Biochemist: How does a binder cover exposed aromatic rings while also satisfying the charged side chains and strand backbone beside them? That is the problem posed by this HTH domain-containing protein from a Candidatus Bathyarchaeota archaeon.

The target sequence is: MSKRKKLEAKILSLFSQVDKPLTLAETSQRLGESQKDVYKALRHLFEKGKTYTVEGRRYKLSSSNSGGT

The starting minibinder, 84 residues long, is: SEEEPPESFRRLIRLQEQSKEPEIRKLARKVRKGKKVSERELRRVARIVRGLSPNAKRFMAIAAFMYAPDPAVLEAVLEELAKQ

In silico complex, binder last:
Amino acid sequence: MSKRKKLEAKILSLFSQVDKPLTLAETSQRLGESQKDVYKALRHLFEKGKTYTVEGRRYKLSSSNSGGT
Amino acid sequence: SEEEPPESFRRLIRLQEQSKEPEIRKLARKVRKGKKVSERELRRVARIVRGLSPNAKRFMAIAAFMYAPDPAVLEAVLEELAKQ
């Protein structure tokens, strides 16, 4: 698994554990990853339909009955 | 099927390509074609979008997320959209 895909998996796992959308800074801080890397990963996840942006500032999992994995 | 946000954003792009605002139509076309969008253009169009519909604002926020050269520019654009 590439480094980018590993980071994407960490983001998805984090988002499944929280109840609210997180900012870029909050996501970066919780994962211990740079904001540049998280930003790129969030962009790719958004293009794949795995996450979405709330008000262009916060991010969370795409709603697909939320309980699914 | 369920890989939705690229499809949802593509719908927003198509909607904004038919915007009454020429600047928004031009930006939407650039986004669809994967062309470069400068920080200056993002900021300029954000000022136009600020007074428009929620769909236009959502398009602009997502375009900024996709094209800002760094997170600081993204935040500046989002602050512009939030101004009254």
């Amino acid at each position: 698994m590439s480094k980018r895909k590993k980071l994407e998996a960490k983001i998805l796992s984090l988002f499944s554990q929280v109840d609210k959308p997180l900012t870029l800074a909050e996501t970066s801080q919780r994962l211990g990853e740079s904001q540049k890397d998280v930003y790129k990963a969030l962009r790719h996840l958004f293009e794949k339909g795995k996450t979405y942006t709330v008000e262009g500032r916060r991010y969370k999992l795409s709603s697909s009955n939320s309980g699914g994995t | 099927s369920e890989e939705e946000p690229p499809e949802s954003f593509r719908r927003l792009i198509r909607l904004q390509e038919q915007s009454k605002e020429p600047e928004i139509r031009k930006l939407a076309r650039k986004v669809r074609k994967g062309k470069k969008v400068s920080e200056r253009e993002l900021r300029r169009v954000a000022r136009i979008v600020r007074g428009l519909s929620p769909n236009a604002k959502r398009f602009m926020a997502i375009a900024a997320f996709m094209y800002a050269p760094d997170p600081a520019v993204l935040e500046a654009v989002l602050e512009e959209l939030a101004k009254q």

Structural biologist: All structures and binding effects here are computed, not measured. Initially, binder helices 4 and 5 cover target Tyr39, while helices 1 and 4 meet target Phe46. Every swap is made in the binder and judged against the baseline, the best design so far.

Biochemist: Imagine a version differing only by Pro6Asp. How would its affinity compare?

Structural biologist: Its predicted affinity is much lower. Binder Pro6, in helix 1, rests against target Gly49, and the aspartate version has no reliable placement. A charge probably suits this close approach less than a compact, rigid ring does.

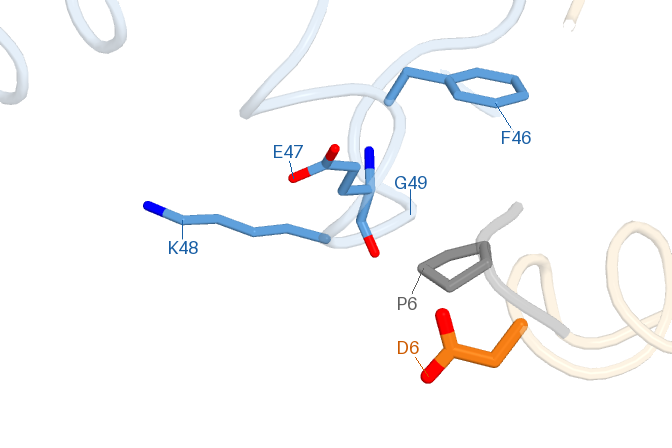
Pro6Asp overlaid on the baseline pose near target Phe46 and Gly49, with the old side chain gray, the new one orange and target residues blue. Each close-up shows one of several predicted models, with close polar atoms joined by dashes; some don't hold up in repeat predictions, and the text doesn't count them.

Biochemist: How do Ile62Phe and Leu74Phe together affect recognition?

Structural biologist: Predicted recognition suffers. Binder Ile62 in helix 4 touches target Phe46, and binder Leu74 in helix 5 touches target Tyr39. Larger rings may crowd these aromatics, but the new arrangement is uncertain.

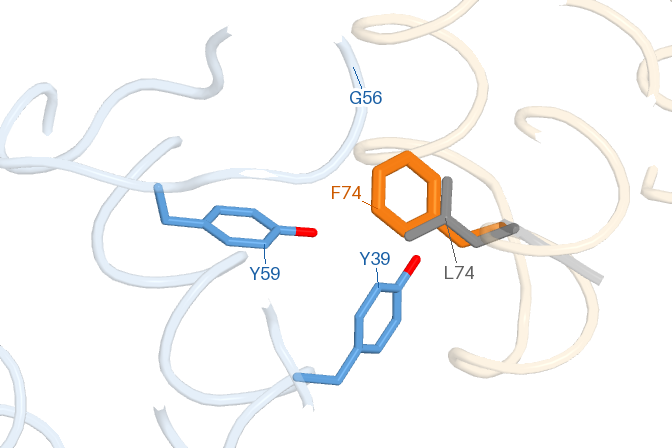
Leu74Phe beside target Tyr39, Gly56 and Tyr59.

Biochemist: Is Pro5Ser predicted to be the better binder?

Structural biologist: Yes, by a wide margin, and it becomes the baseline. This loop residue shifts from target Ser62 to Tyr52. Binder Glu3 gains packing against target Tyr52, a salt bridge to Lys60 and a hydrogen bond to Ser63, while binder Leu78 leaves target Gly56. Removing proline's backbone constraint may let the loop settle along the target's strand.

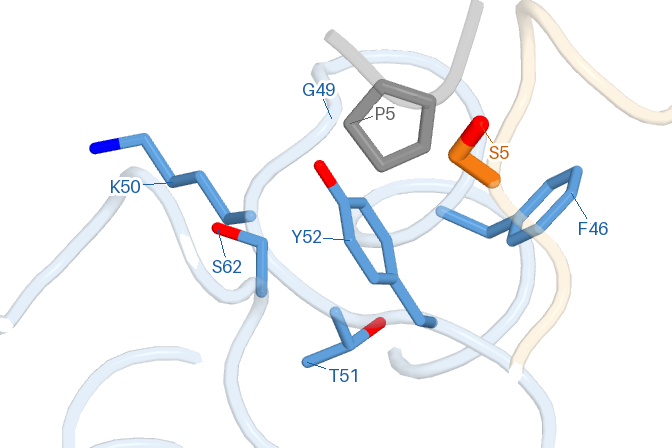
Pro5Ser with target Phe46, Tyr52 and Ser62.

Biochemist: What would you anticipate from Met66Gln?

Structural biologist: Essentially no change in predicted binding, so methionine stays. In helix 4, glutamine keeps the backbone hydrogen bond to target Arg43 and contact with Phe46, but loses packing against Arg43 and Glu47. New contacts from binder Glu4 to target Thr53 and Val54 may compensate.

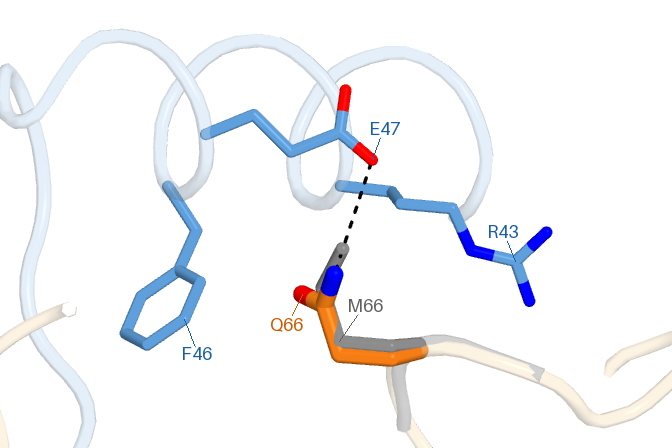
Met66Gln beside target Arg43, Phe46 and Glu47.

Biochemist: What do Pro6Glu and Met66Phe do to binding?

Structural biologist: They weaken predicted binding sharply. In the baseline, binder Pro6 nestles among target Phe46, Gly49 and Tyr52, and binder Met66 also touches that phenylalanine. Charge or rigid bulk could disrupt this cluster, though no dependable pose shows which.

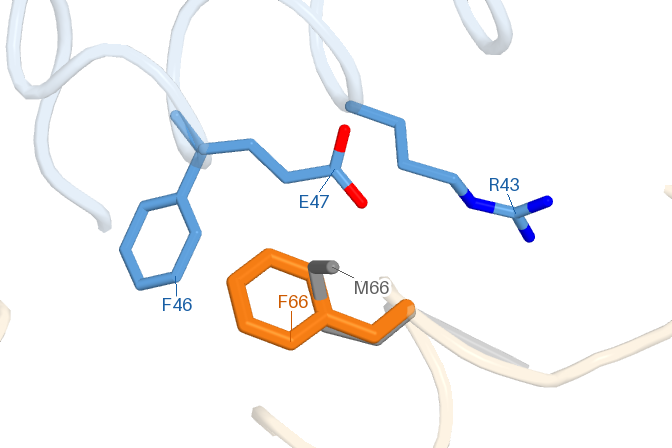
Met66Phe overlaid on the baseline pose near target Arg43, Phe46 and Glu47.

Biochemist: Can I order Ser5His, Ala68Ile and Leu74Phe together without losing binding?

Structural biologist: No, binding is expected to drop steeply. Binder Ser5 and Leu74 touch target Tyr52 and Tyr39 respectively, and the loop backbone at binder Ala68 hydrogen-bonds to target Tyr39 and Arg43. Every replacement is larger, so crowding is plausible, but the design cannot be placed with confidence.

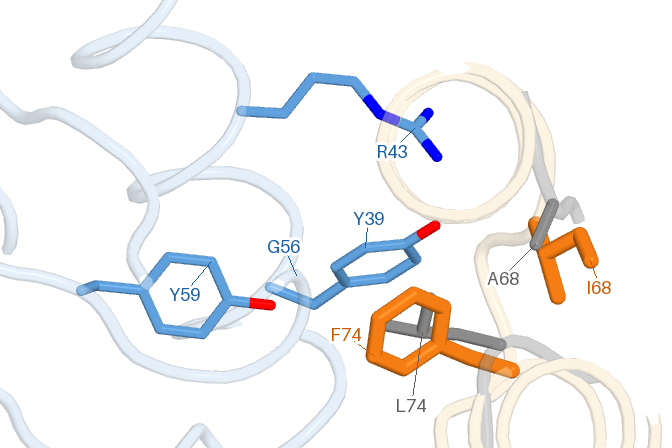
Ala68Ile and Leu74Phe overlaid on the baseline pose near target Tyr39 and Arg43.

Biochemist: How would affinity compare with Glu3Asp, Phe65Leu and Ala68Tyr?

Structural biologist: It is predicted to be far lower, with no clear binding geometry. Binder Phe65, in helix 4, sits among target Tyr39, Leu42, Arg43, Phe46, Thr53 and Tyr59. Leucine may underfill that pocket, aspartate may fall short of target Lys60, and tyrosine may strain the binder's loop.

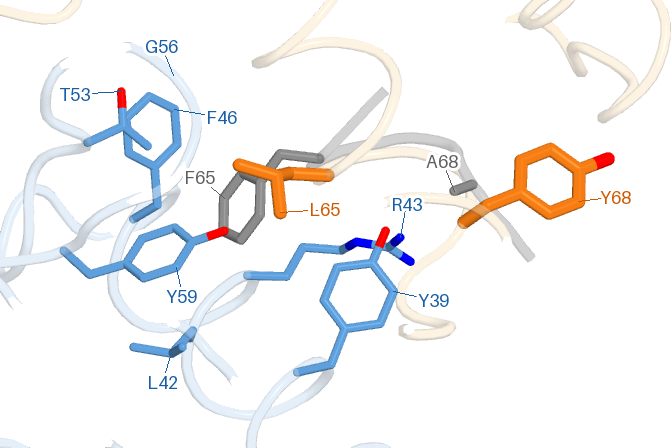
Phe65Leu and Ala68Tyr overlaid on the baseline pose near target Tyr39, Arg43 and Phe46.

Biochemist: How does recognition respond to Phe65Met with Ala68Met?

Structural biologist: It suffers badly in the prediction, and the new contacts are uncertain. Methionine is hydrophobic but lacks the flat face that binder Phe65 offers the pocket. Replacing binder Ala68 could also disturb its backbone bonds to target Tyr39 and Arg43.

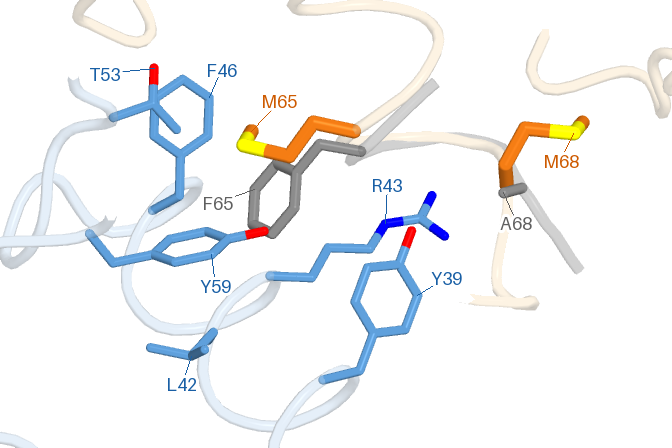
Phe65Met and Ala68Met among target Tyr39, Leu42, Arg43 and Phe46.

Biochemist: Is a design with Pro6His, Ala61Gln and Leu74Arg predicted to bind better?

Structural biologist: No, it is predicted to be far worse, and its pose is unresolved. Binder Ala61, in helix 4, only grazes target Gly56, but glutamine needs more room. The other swaps put polar groups where nonpolar ones meet target Phe46 and Tyr39. Any of these could contribute.

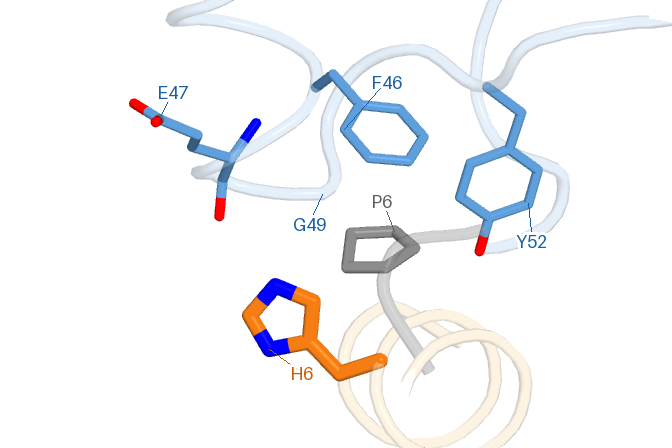
Pro6His overlaid on the baseline pose near target Phe46, Gly49 and Tyr52.

Biochemist: What outcome would you expect from Glu2Asn with Ile62Asn?

Structural biologist: A predicted improvement, and both enter the baseline. Binder Glu2 only brushes target Thr53, Val54 and Glu55, whereas asparagine packs against Glu55 and hydrogen-bonds to it, including backbone to backbone. Binder position 62 trades packing against target Phe46 for a hydrogen bond to Thr53. Better polar pairing and less charge repulsion may both help, but neither swap is tested alone.

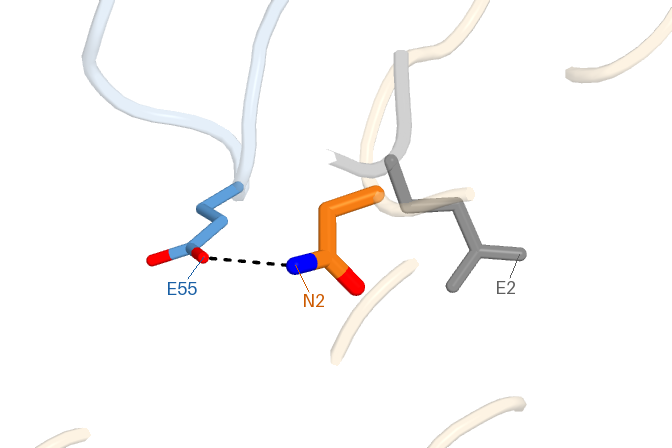
Glu2Asn beside target Glu55.

Biochemist: What does Phe65Leu with Pro71Asp do?

Structural biologist: It greatly weakens modelled binding, leaving no trustworthy pose. Binder Pro71, in helix 5, lies against target Leu24, Gln35, Lys36 and Tyr39. Burying aspartate there could be costly, as could removing the ring from the neighbouring pocket.

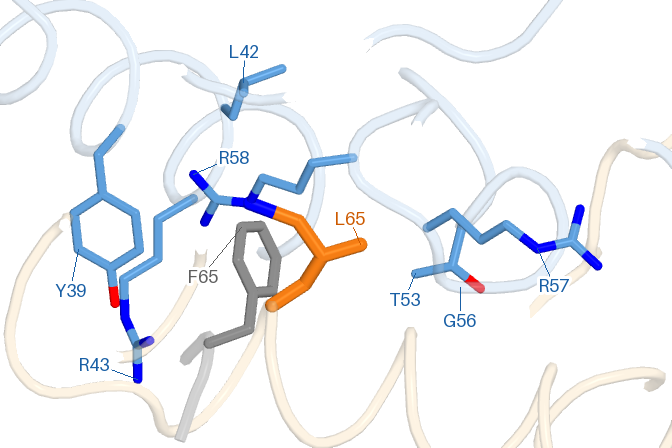
Phe65Leu near target Tyr39, Leu42 and Arg43.

Biochemist: Could I order Glu4Leu, Phe65Leu and Leu74Asn and keep binding?

Structural biologist: No, a large drop is predicted. Binder loop position 4 keeps its backbone bond to target Thr53. Binder Leu65, however, stops packing against target Tyr39, Leu42, Arg43 and Phe46 and picks up Gly56 and Arg57, while binder Asn74 makes no lasting contact. Uncovering the target's helix probably contributes.

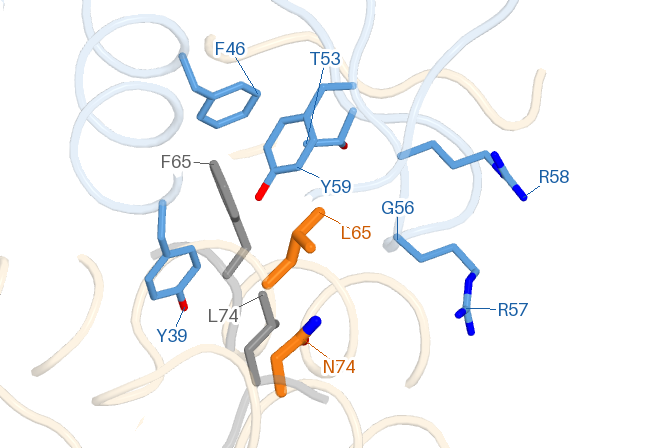
Phe65Leu and Leu74Asn with target Tyr39, Phe46, Gly56 and Arg57.

Biochemist: Suppose only Ser5Leu and Glu75Trp differ from the baseline. How does affinity compare?

Structural biologist: Computed affinity is much lower, and the placement is unreliable. Leucine might crowd target Tyr52, where serine fits. Binder Glu75, in helix 5, has no persistent contact in this baseline, so the contacts say little about tryptophan's part.

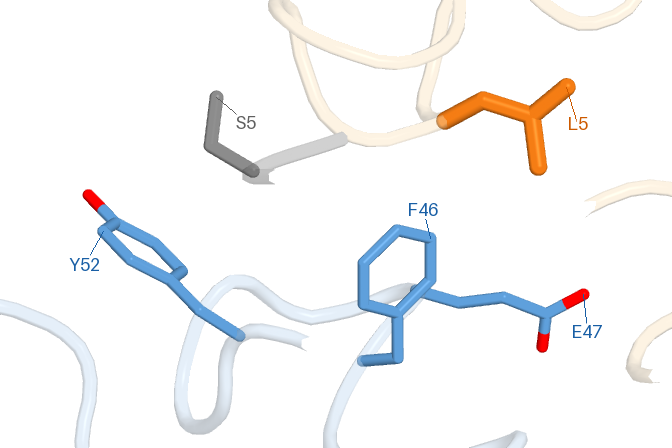
Ser5Leu overlaid on the baseline pose near target Phe46, Glu47 and Tyr52.

Biochemist: What is the effect of Phe65Ile with Asp70Glu on recognition?

Structural biologist: Predicted recognition suffers greatly. Isoleucine retains backbone bonds to target Tyr39 and Arg43 but loses packing against them, Leu42 and Phe46. Binder loop position 70 only skims target Tyr39 with either acid, and binder Glu3 loses its bond to target Ser63. This pair alone cannot assign the blame.

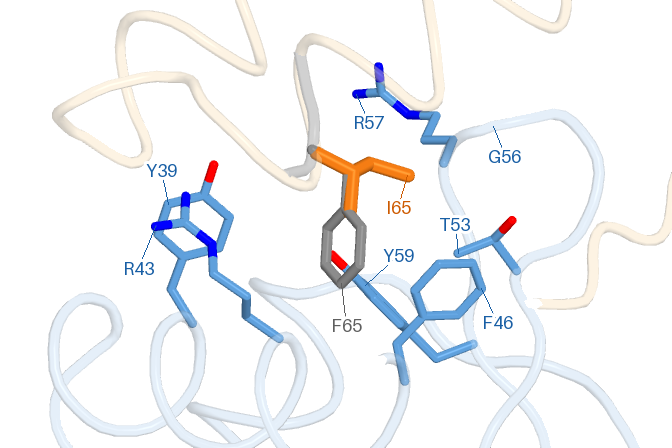
Phe65Ile among target Tyr39, Phe46, Thr53 and Tyr59.

Biochemist: Is Asn2Ile with Glu4Lys predicted to be better?

Structural biologist: No, predicted binding is far worse, with no settled pose. Binder Asn2 and Glu4 pair backbone to backbone with target Glu55 and Thr53 respectively. Isoleucine cannot make asparagine's side-chain hydrogen bond, and lysine reverses a charge, so either might unsettle the pairing.

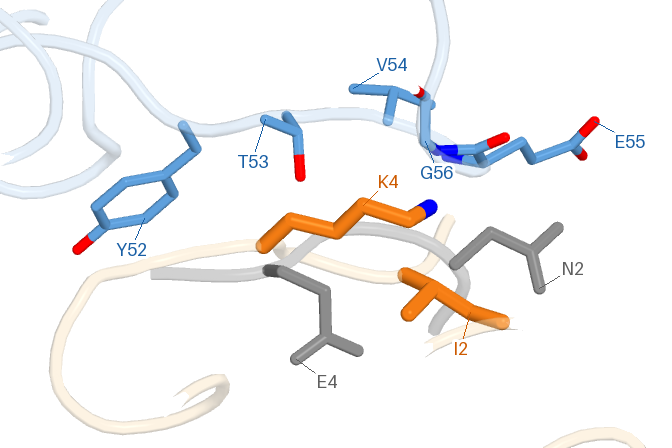
Asn2Ile and Glu4Lys overlaid on the baseline pose along target Tyr52 to Gly56.

Biochemist: What would you anticipate from Phe65Val with Met66Arg?

Structural biologist: A steep predicted decline. The new geometry is uncertain, but valine is probably too short for the pocket. Arginine replaces methionine's packing against target Phe46 and Glu47 with a positive group that could attract Glu47 yet repel target Arg43.

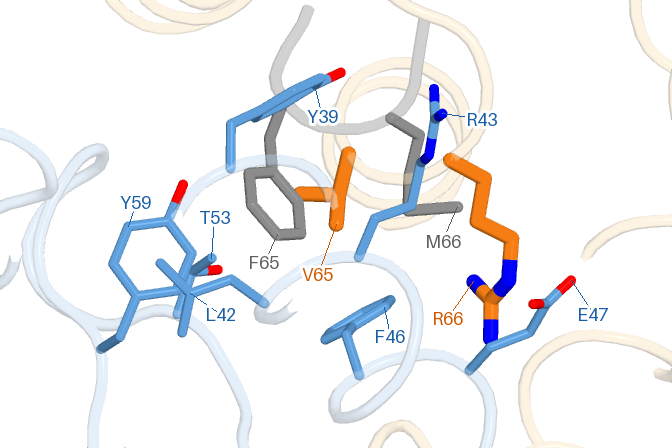
Phe65Val and Met66Arg near target Arg43, Phe46 and Glu47.

Biochemist: What does Phe65Ile do by itself?

Structural biologist: It severely weakens predicted binding. Isoleucine touches target Thr53, Gly56 and Tyr59, but gives up packing against Tyr39, Leu42, Arg43 and Phe46, along with the backbone bond to Arg43. This isolates the swap, and suggests that a branched hydrophobe cannot replace the ring's reach and shape.

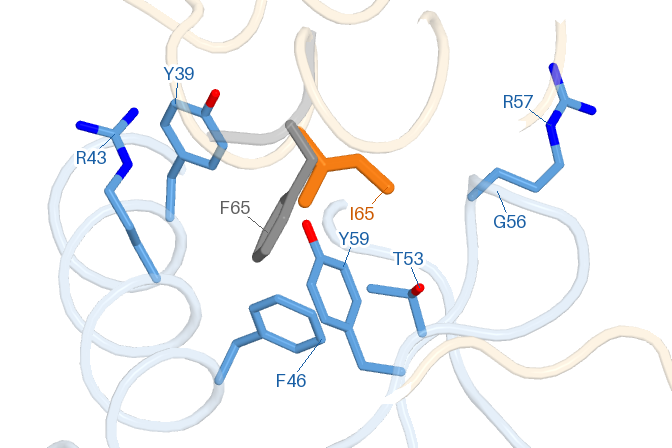
Phe65Ile with target Tyr39, Arg43, Phe46 and Tyr59.

Biochemist: Can I order Glu4Val, Pro54Arg and Arg58Leu without worrying about binding?

Structural biologist: Yes, binding is predicted to improve, and this becomes the baseline. Binder Val4 keeps the backbone bond to target Thr53. In binder helix 4, position 54 still makes no lasting contact, but Leu58 reaches target Glu55, which the arginine did not, and Ala61 joins it. Binder Glu3 gains packing against target Lys60 and loses its bond to Ser63. Closer packing along the strand may explain the gain, though the credit cannot be divided.

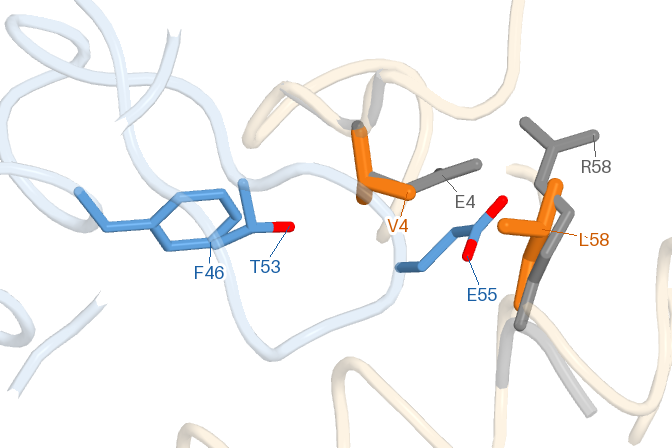
Glu4Val and Arg58Leu with target Phe46, Thr53 and Glu55.

Biochemist: Which design is best overall?

Structural biologist: That one, carrying Glu2Asn, Glu4Val, Pro5Ser, Pro54Arg, Arg58Leu and Ile62Asn. It is predicted to bind far better than the start, with a confidently modelled interface.

Its sequence is: SNEVSPESFRRLIRLQEQSKEPEIRKLARKVRKGKKVSERELRRVARIVRGLSRNAKLFMANAAFMYAPDPAVLEAVLEELAKQ

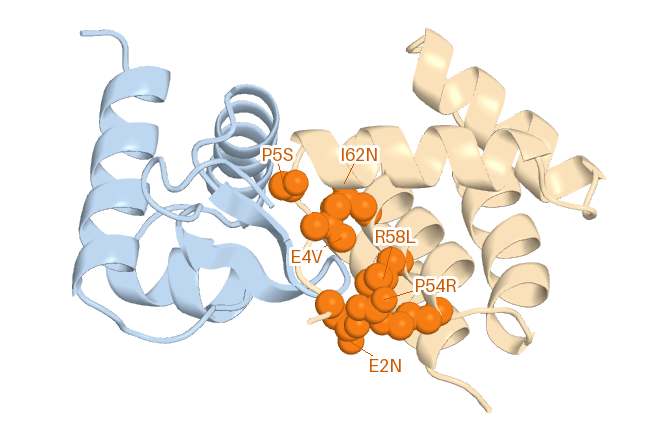
The final complex, with the target pale blue, the binder pale orange and side chains that differ from the start as orange spheres.

Biochemist: So what does this target want from a binder?

Structural biologist: The predictions favor phenylalanine at binder position 65, filling the pocket between target Tyr39 and Phe46, with nearby backbone groups bonding to target Tyr39 and Arg43. They also favor keeping binder Pro6, and apparently the nonpolar Ala68, Pro71 and Leu74, although those change only in combinations. Binder position 66 accepts methionine or glutamine.

Along the target's strand, they favor a loop that pairs through its backbone, with serine at binder position 5 and Glu3 reaching target Lys60. Binder Asn2 and Asn62 supply hydrogen bonds and Leu58 adds packing, each supported only as part of a group. The predictions argue against aliphatic replacements for binder Phe65, negative charge at position 6 and, more tentatively, extra bulk at positions 5, 68 and 74.